# Antibody Fv edits against ComFB

The target was competence protein ComFB from Spirochaetota, possibly a single domain of it: MSIKDSYDFQNLVNETERLVLEHLEKELQKDYAKDFCKCQECVLDMAAYALNSLKPVYRVSLLGKLYAHNLDDTEYGEEVSSAVRKAVLKIAENPSHD

The starting Fv (heavy chain HC, light chain LC, each numbered sequentially; unprefixed residues are the target's): VH: EVKLVESGGGLVQPGGSLKLSCATSGFTFSKSIMYWVRQNSEKRLEWVAFILGSGGRAFYADIVKGRFTISRDNAKNTLYLQMSRLKSEDTAMYYCTRVAEVILDSGILVFFLEDWGQGTLVTVSA VL: DIQMTQTTSSLSASLGDRVTISCRASQDVIKNVNWYQQKPDGTVKLLIFYASNLASGVPSRFSGSGSGTDYSLTISNLEQEDIATYFCQQDYDLQQTFGGGTKLEIL

The predicted pose of the binder on its target:
Amino acid sequence: MSIKDSYDFQNLVNETERLVLEHLEKELQKDYAKDFCKCQECVLDMAAYALNSLKPVYRVSLLGKLYAHNLDDTEYGEEVSSAVRKAVLKIAENPSHD
Amino acid sequence: EVKLVESGGGLVQPGGSLKLSCATSGFTFSKSIMYWVRQNSEKRLEWVAFILGSGGRAFYADIVKGRFTISRDNAKNTLYLQMSRLKSEDTAMYYCTRVAEVILDSGILVFFLEDWGQGTLVTVSA
Amino acid sequence: DIQMTQTTSSLSASLGDRVTISCRASQDVIKNVNWYQQKPDGTVKLLIFYASNLASGVPSRFSGSGSGTDYSLTISNLEQEDIATYFCQQDYDLQQTFGGGTKLEIL
Repeated sequence: MSIKDSYDFQNLVNETERLVLEHLEKELQKDYAKDFCKCQECVLDMAAYALNSLKPVYRVSLLGKLYAHNLDDTEYGEEVSSAVRKAVLKIAENPSHD
Repeated sequence: EVKLVESGGGLVQPGGSLKLSCATSGFTFSKSIMYWVRQNSEKRLEWVAFILGSGGRAFYADIVKGRFTISRDNAKNTLYLQMSRLKSEDTAMYYCTRVAEVILDSGILVFFLEDWGQGTLVTVSA
Repeated sequence: DIQMTQTTSSLSASLGDRVTISCRASQDVIKNVNWYQQKPDGTVKLLIFYASNLASGVPSRFSGSGSGTDYSLTISNLEQEDIATYFCQQDYDLQQTFGGGTKLEIL
């Protein structure tokens, strides 16, 4: 019997992962990053680096799902943007591939 | 300082229409989730509608759906409630409220109605 | 809809007392309960969010607790300014609902 059989996890949702991926997509399209490597491994490294530098944010309500659409417009959204920018710059200096 | 000032209330006959306004200042209106909440003659508070900041997606209480429209003008920092096919049950003090959010130490994101206006009275009477 | 029930509609207490106002949800709302104060002049103010978190600028004599379906607001060391009606609200579901309110009078 798993913990998922005993408890409802449907509304425990990690919003930080969604935001990081959305911000990373936009950041990689900016002029300064246009010639950076965008291979699978580098993009995964950028995402992981950004995620590891942020306090993850969760929601636990049905209503919170609708509100989460506004999270980009908050101070936390700015923290995500900064973390993603740092990750892009960091991985571009030290690509994981040869 | 956050300010929310409702206006546009008044006396209206059943079946009529009325448009409420909420003038705002002291925060970034275009990024804020905004609510209408009403208090009826029995002093019960009822959620009416809310509208997201960017994109303006709106959500309604079942009791007003199809009759009320929440909207916003971000250039004027103003929230609106268009009420149509009004009923006596819609008689209430209508409050404009601003949603705020916090990320708790546990990492849980919560939202709440932090700032409230003084309200504007709508009376629906034959 | 989730019903929020405040069984005590009116409560009288003395200055300096501790009072507890109860709120029951018709289903588990996973601490998604907020508390509001409405002064006699109609002014509404947030007191507590997410069951137990004190809102900014609210005196520490206010506290909230609860889980599941049972939630409460406690006011310690009552002051004259605490004369008000207190409402709980669930914001777990889209169709948010408020309790019927508890009017506090100080004698």

Every structure here was modelled, and every binding outcome is a prediction from those models, not a measurement.

## CDR-H3 and CDR-L3

The first mutant combined HC V99A and LC L94F. HC Val99 had only grazed Tyr67, while LC Leu94 rested on Leu66. Predicted affinity rose, and this became the parent sequence. HC Ala99 settled against Tyr67, and LC Phe94 covered Leu62, Leu63 and Leu66. A broad ring plausibly suited that leucine patch, though either edit could have driven the gain.

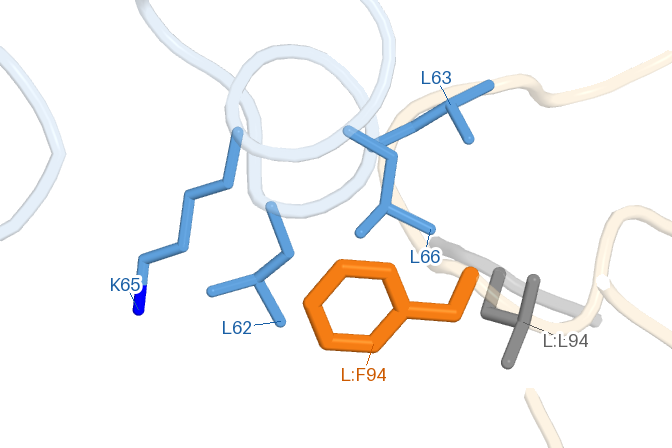
LC L94F beside Leu62, Leu63, Lys65 and Leu66, with the old side chain gray, the new one orange and the target blue. Dashes in these pictures mark polar contacts in a single prediction; the discussion ignores those that don't recur across predictions.

Next came HC E101G and HC S106E. HC Glu101 had leaned on Tyr67, and HC Ser106 had brushed Lys55. The modelled interface deteriorated sharply. Neither replacement held a steady contact, and HC Ile108 left Val60. Glycine may have loosened CDR-H3, but the glutamate's share was unknown.

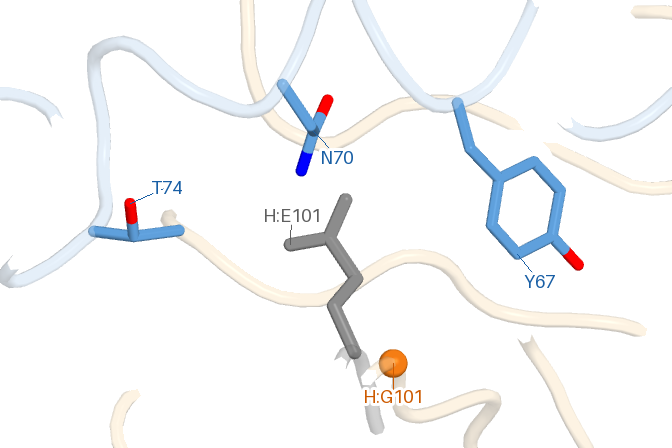
HC E101G with Tyr67, Asn70 and Thr74.

LC Y92F removed the hydroxyl from a tyrosine that hydrogen-bonded to Asn11, lay against Ser61 and Leu62, and paired its backbone with Leu62 and Leu63. The edit was predicted to be helpful and was kept. Phenylalanine preserved the backbone pairing and still touched Asn11, while LC Ile30 reached Asn11 and LC Asn32 bonded to Val60's backbone. Closer seating of CDR-L1 probably outweighed the lost bond.

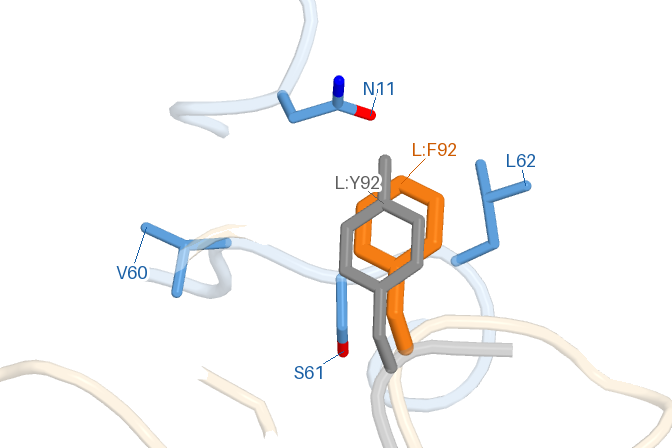
LC Y92F among Asn11, Val60, Ser61 and Leu62.

HC I103M replaced an isoleucine nestled against Val57 and Tyr76. Predicted affinity fell steeply. Methionine kept Val57 but traded Tyr76 for Lys55, suggesting that a compact, branched side chain fitted this spot better than a flexible one.

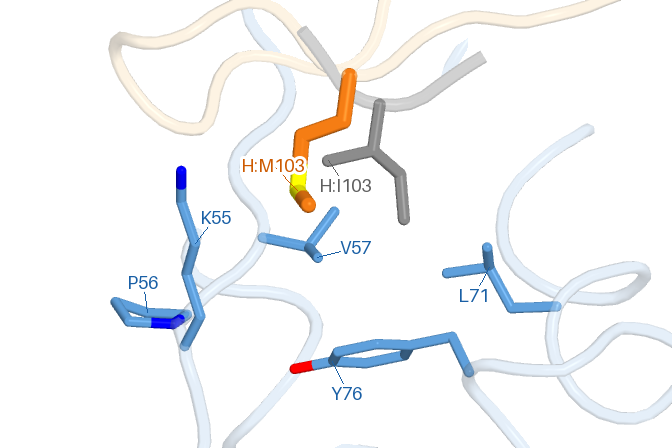
HC I103M near Lys55, Val57 and Tyr76.

## The HC surface facing Leu66 and Tyr67

HC F59Y added a hydroxyl to a ring resting on Leu66. It was predicted to be harmless, but brought no gain and was not kept. Tyrosine made the same contact, and its hydroxyl apparently found no partner.

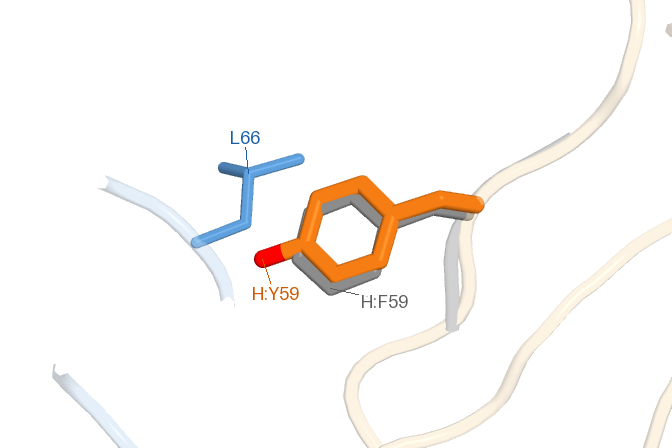
HC F59Y next to Leu66.

HC Y35V shortened a tyrosine that both pressed against Tyr67 and hydrogen-bonded to it. The mutant came out about level by the score, and the parent sequence stayed. Valine hardly reached Tyr67, but HC Phe50 moved onto it, perhaps compensating.

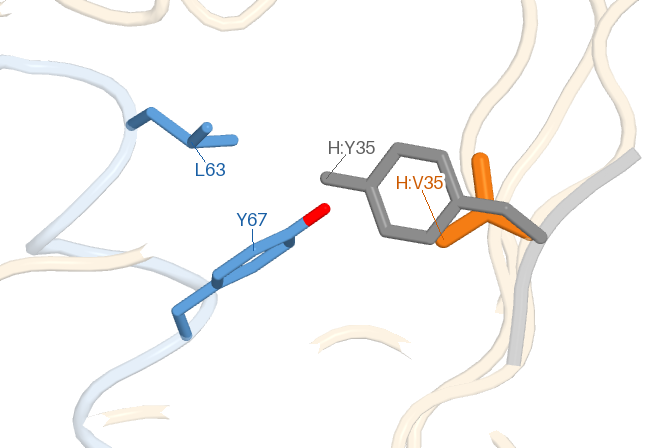
HC Y35V with Leu63 and Tyr67.

HC F50L was paired with HC G55T. HC Phe50 had contacted Leu63 and Leu66, whereas HC Gly55 had no steady partner. The modelled interface improved, making this the parent sequence. HC Leu50 only skimmed Leu63, and HC Thr55 made no lasting contact. Elsewhere, backbone hydrogen bonds formed from HC Ser54 to Asp73 and HC Leu104 to Lys55, and HC Leu109 met Tyr67. The benefit therefore seemed indirect, through resettled loops, and could not be assigned to one edit.

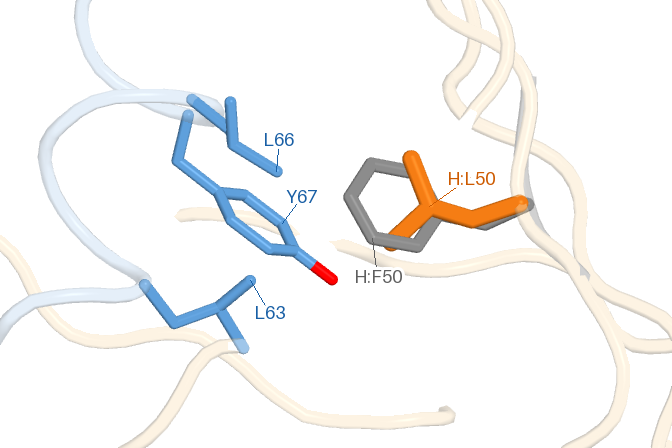
HC F50L facing Leu63, Leu66 and Tyr67.

## CDR-H3 along Tyr58 and the Tyr67 helix

Another mutant carried HC Y35G and HC G107A. HC Tyr35 had held Tyr67, and HC Gly107 had paired backbones with Tyr58. By the model, it was far less likely to bind. HC Gly35 lost the target, and HC Ala107 kept the pairing while touching Pro56. LC Ile30 and LC Asn32 both released Val60. A cavity at HC 35 or crowding at HC 107 could have shifted the fit.

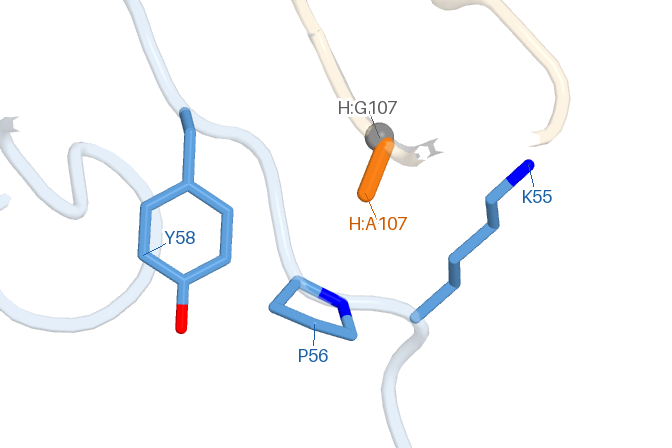
HC G107A beside Lys55, Pro56 and Tyr58.

HC Y35T changed the same Tyr67 partner, alongside HC L109Y. HC Leu109 had paired backbones with Tyr58 and contacted Tyr67, Ala68 and Leu71. The mutant was inferior by the score. HC Thr35 scarcely reached Tyr67. HC Tyr109 added Val57 and a bond to Tyr67's backbone, but HC Glu101 lost Tyr67 and HC Leu104 lost Lys55. The larger ring may have displaced its loop, although threonine's polarity could also have mattered.

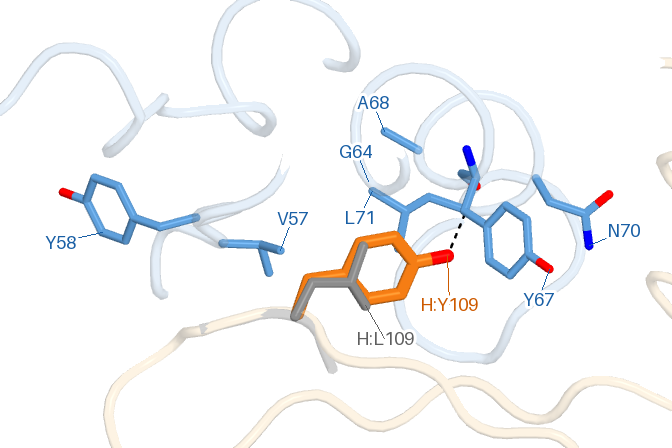
HC L109Y among Val57, Tyr58, Tyr67, Ala68 and Leu71.

HC F111R swapped out a ring lying across Leu63, Gly64 and Tyr67. The edit was predicted to be very harmful. Arginine abandoned that surface and sat near the like-charged Arg59, while HC Ile33 and HC Tyr35 lost Tyr67. A new salt bridge from HC Glu101 to Arg59 apparently could not offset the repulsion and lost hydrophobic cover.

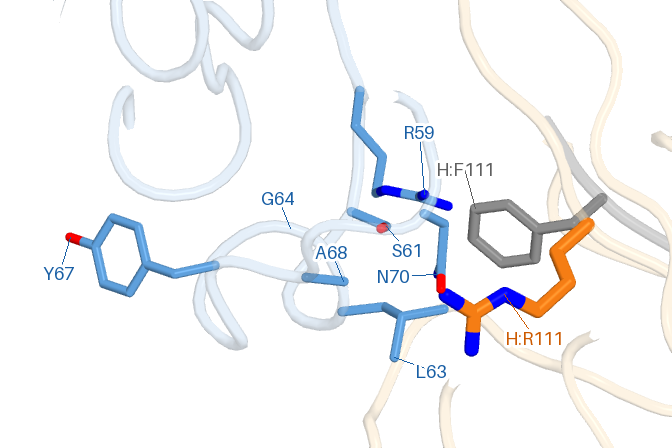
HC F111R with Arg59, Leu63, Gly64 and Tyr67.

## CDR-L3 at Ser61 and Leu62

LC D91A came with the reversion LC F92Y. LC Asp91 had lightly touched Ser61 and Leu63, and LC Phe92 had spanned Asn11, Val60, Ser61 and Leu62. Predicted affinity held steady, so neither was adopted. Alanine remained marginal. Tyrosine regained its Asn11 bond, but it and LC Ile30 lost Val60. Phenylalanine's earlier advantage may have depended on its surroundings, or alanine may have masked it.

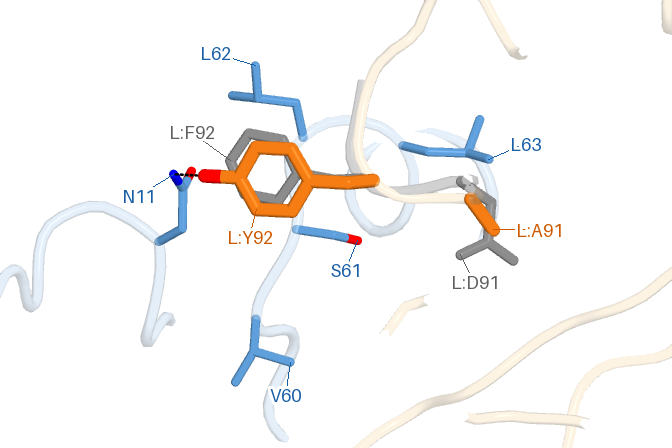
LC F92Y and LC D91A near Asn11, Val60, Ser61, Leu62 and Leu63.

## The HC loops from Lys55 to Asp73

HC F59L and HC G107I altered the Leu66 contact and the glycine paired with Tyr58. The modelled interface deteriorated badly. HC Leu59 still met Leu66, and HC Ile107 pushed against Lys55, Pro56 and Tyr58. HC Leu104 lost its Lys55 bond, and LC Phe94 left Leu66. Both mutants that enlarged HC Gly107 fared very poorly, hinting at limited room or a need for glycine's backbone freedom, though neither isolated it.

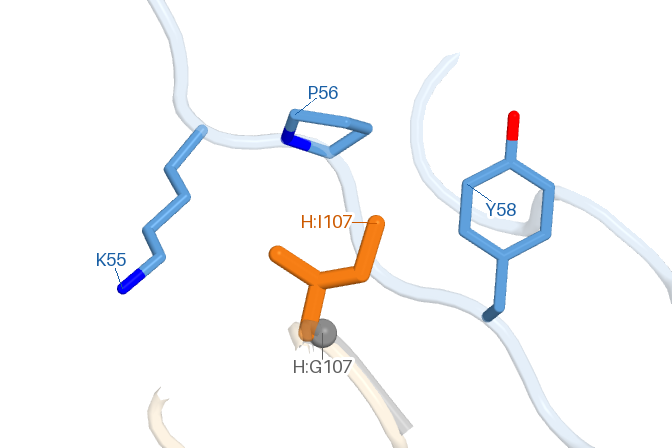
HC G107I against Lys55, Pro56 and Tyr58.

HC R57Y and HC L104G replaced an arginine that grazed His69 and a leucine whose backbone bonded to Lys55. Predicted affinity was essentially unchanged, as was the parent sequence. HC Tyr57 reached Leu66, and HC Gly104 retained the backbone bond, which presumably needed no side chain.

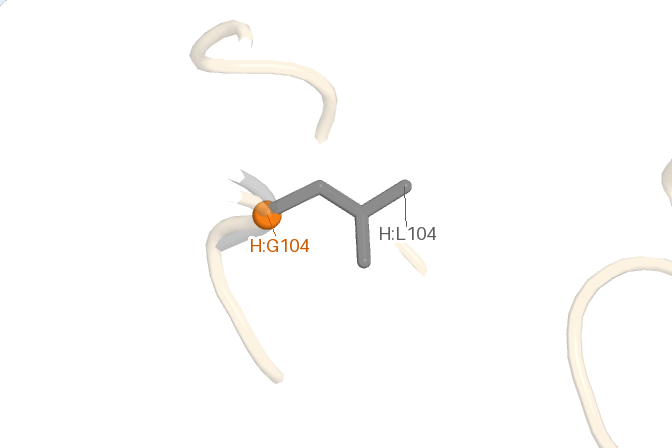
HC L104G, with no target residue close enough to be drawn.

HC S54H was combined with HC F111L. HC Ser54 had hydrogen-bonded to Asp73, and HC Phe111 had covered Leu63, Gly64 and Tyr67. The pair was neutral by the score and was left behind. Histidine kept the bonds and also leaned on Asp73. Leucine retained only Tyr67, which HC Tyr35 and HC Ala99 released, while HC Leu109 bonded to Tyr67's backbone. Gains and losses may have cancelled.

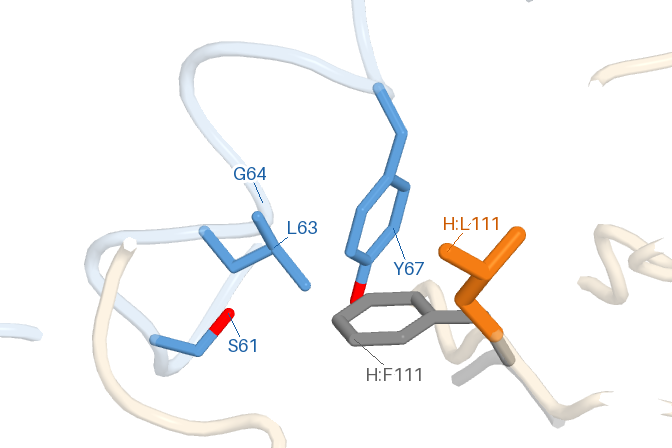
HC F111L near Ser61, Leu63, Gly64 and Tyr67.

HC I33H and HC D105E changed an isoleucine lying against Tyr67 and Asn70 and an aspartate whose backbone bonded to Lys55. Predicted affinity fell. Both replacements kept those contacts, but HC Lys31 lost Asn70 and Asp73, and HC Ser54 lost its backbone bond to Asp73. The neighbouring histidine was a plausible, unproven cause.

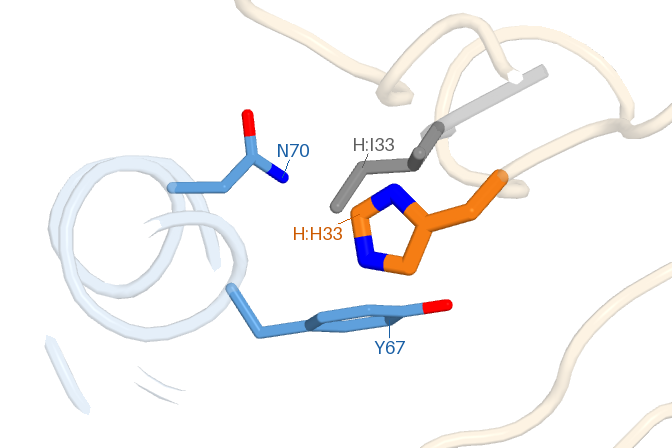
HC I33H beside Tyr67 and Asn70.

## CDR-L1 near Asn11, with HC partners

HC L50I accompanied LC I30W. HC Leu50 had skimmed Leu63, and LC Ile30 had touched Asn11 and Val60. The modelled interface was no better or worse, so the parent sequence stood. HC Ile50 found Leu66, tryptophan exchanged Val60 for Asp8, and HC Leu104 lost its Lys55 bond. This looked like an even trade.

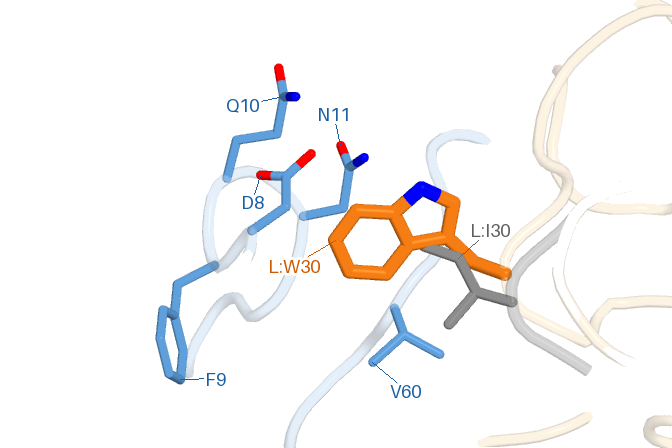
LC I30W with Asp8, Asn11 and Val60.

HC F111M and LC I30R replaced the ring over Leu63, Gly64 and Tyr67 and the isoleucine against Asn11 and Val60. This mutant was less likely to bind, by the model, and was dropped. Methionine missed Gly64, and HC Tyr35 and HC Ala99 lost Tyr67. Arginine formed a salt bridge with Asp8 but gave up Asn11 and Val60. Similar Tyr67 losses had been tolerated in the HC F111L mutant, so they alone did not explain the decline.

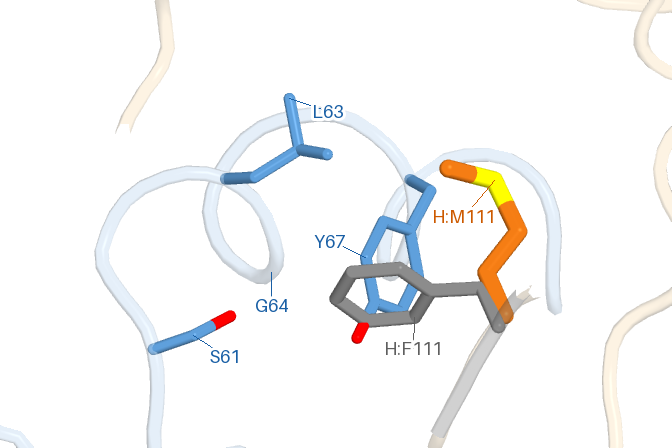
HC F111M near Ser61, Leu63, Gly64 and Tyr67.

## The whole interface

The best design carried HC F50L, HC G55T, HC V99A, LC Y92F and LC L94F. It was far superior to the start by the score, with a confidently modelled interface.

Its sequence: VH: EVKLVESGGGLVQPGGSLKLSCATSGFTFSKSIMYWVRQNSEKRLEWVALILGSTGRAFYADIVKGRFTISRDNAKNTLYLQMSRLKSEDTAMYYCTRAAEVILDSGILVFFLEDWGQGTLVTVSA VL: DIQMTQTTSSLSASLGDRVTISCRASQDVIKNVNWYQQKPDGTVKLLIFYASNLASGVPSRFSGSGSGTDYSLTISNLEQEDIATYFCQQDFDFQQTFGGGTKLEIL

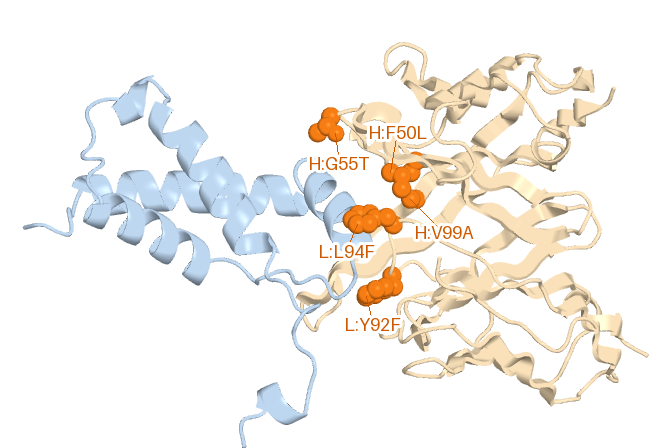
The final complex, with the target pale blue, the binder pale orange and side chains differing from the start as orange spheres.

The predictions favored hydrophobic cover over Leu62, Leu63, Leu66 and Tyr67, supplied by aromatic rings at LC 92, LC 94, HC 59 and HC 111, with a small residue at HC 99. Along the Lys55 to Val60 loop, they favored backbone pairing through HC Gly107 and HC Leu109, plus branched HC Ile103 against Val57 and Tyr76. At the polar edge, the best design held Asn70 and Asp73 with hydrogen bonds from HC Lys31, HC Gly53, HC Ser54 and HC Glu101.

The clearest things to avoid were positive charge at HC 111, near Arg59, and methionine at HC 103. Enlarging HC Gly107 or stripping HC Glu101 looked risky, though only in paired edits. Added contacts, even salt bridges, did not reliably raise predicted affinity when neighbouring residues lost their hold.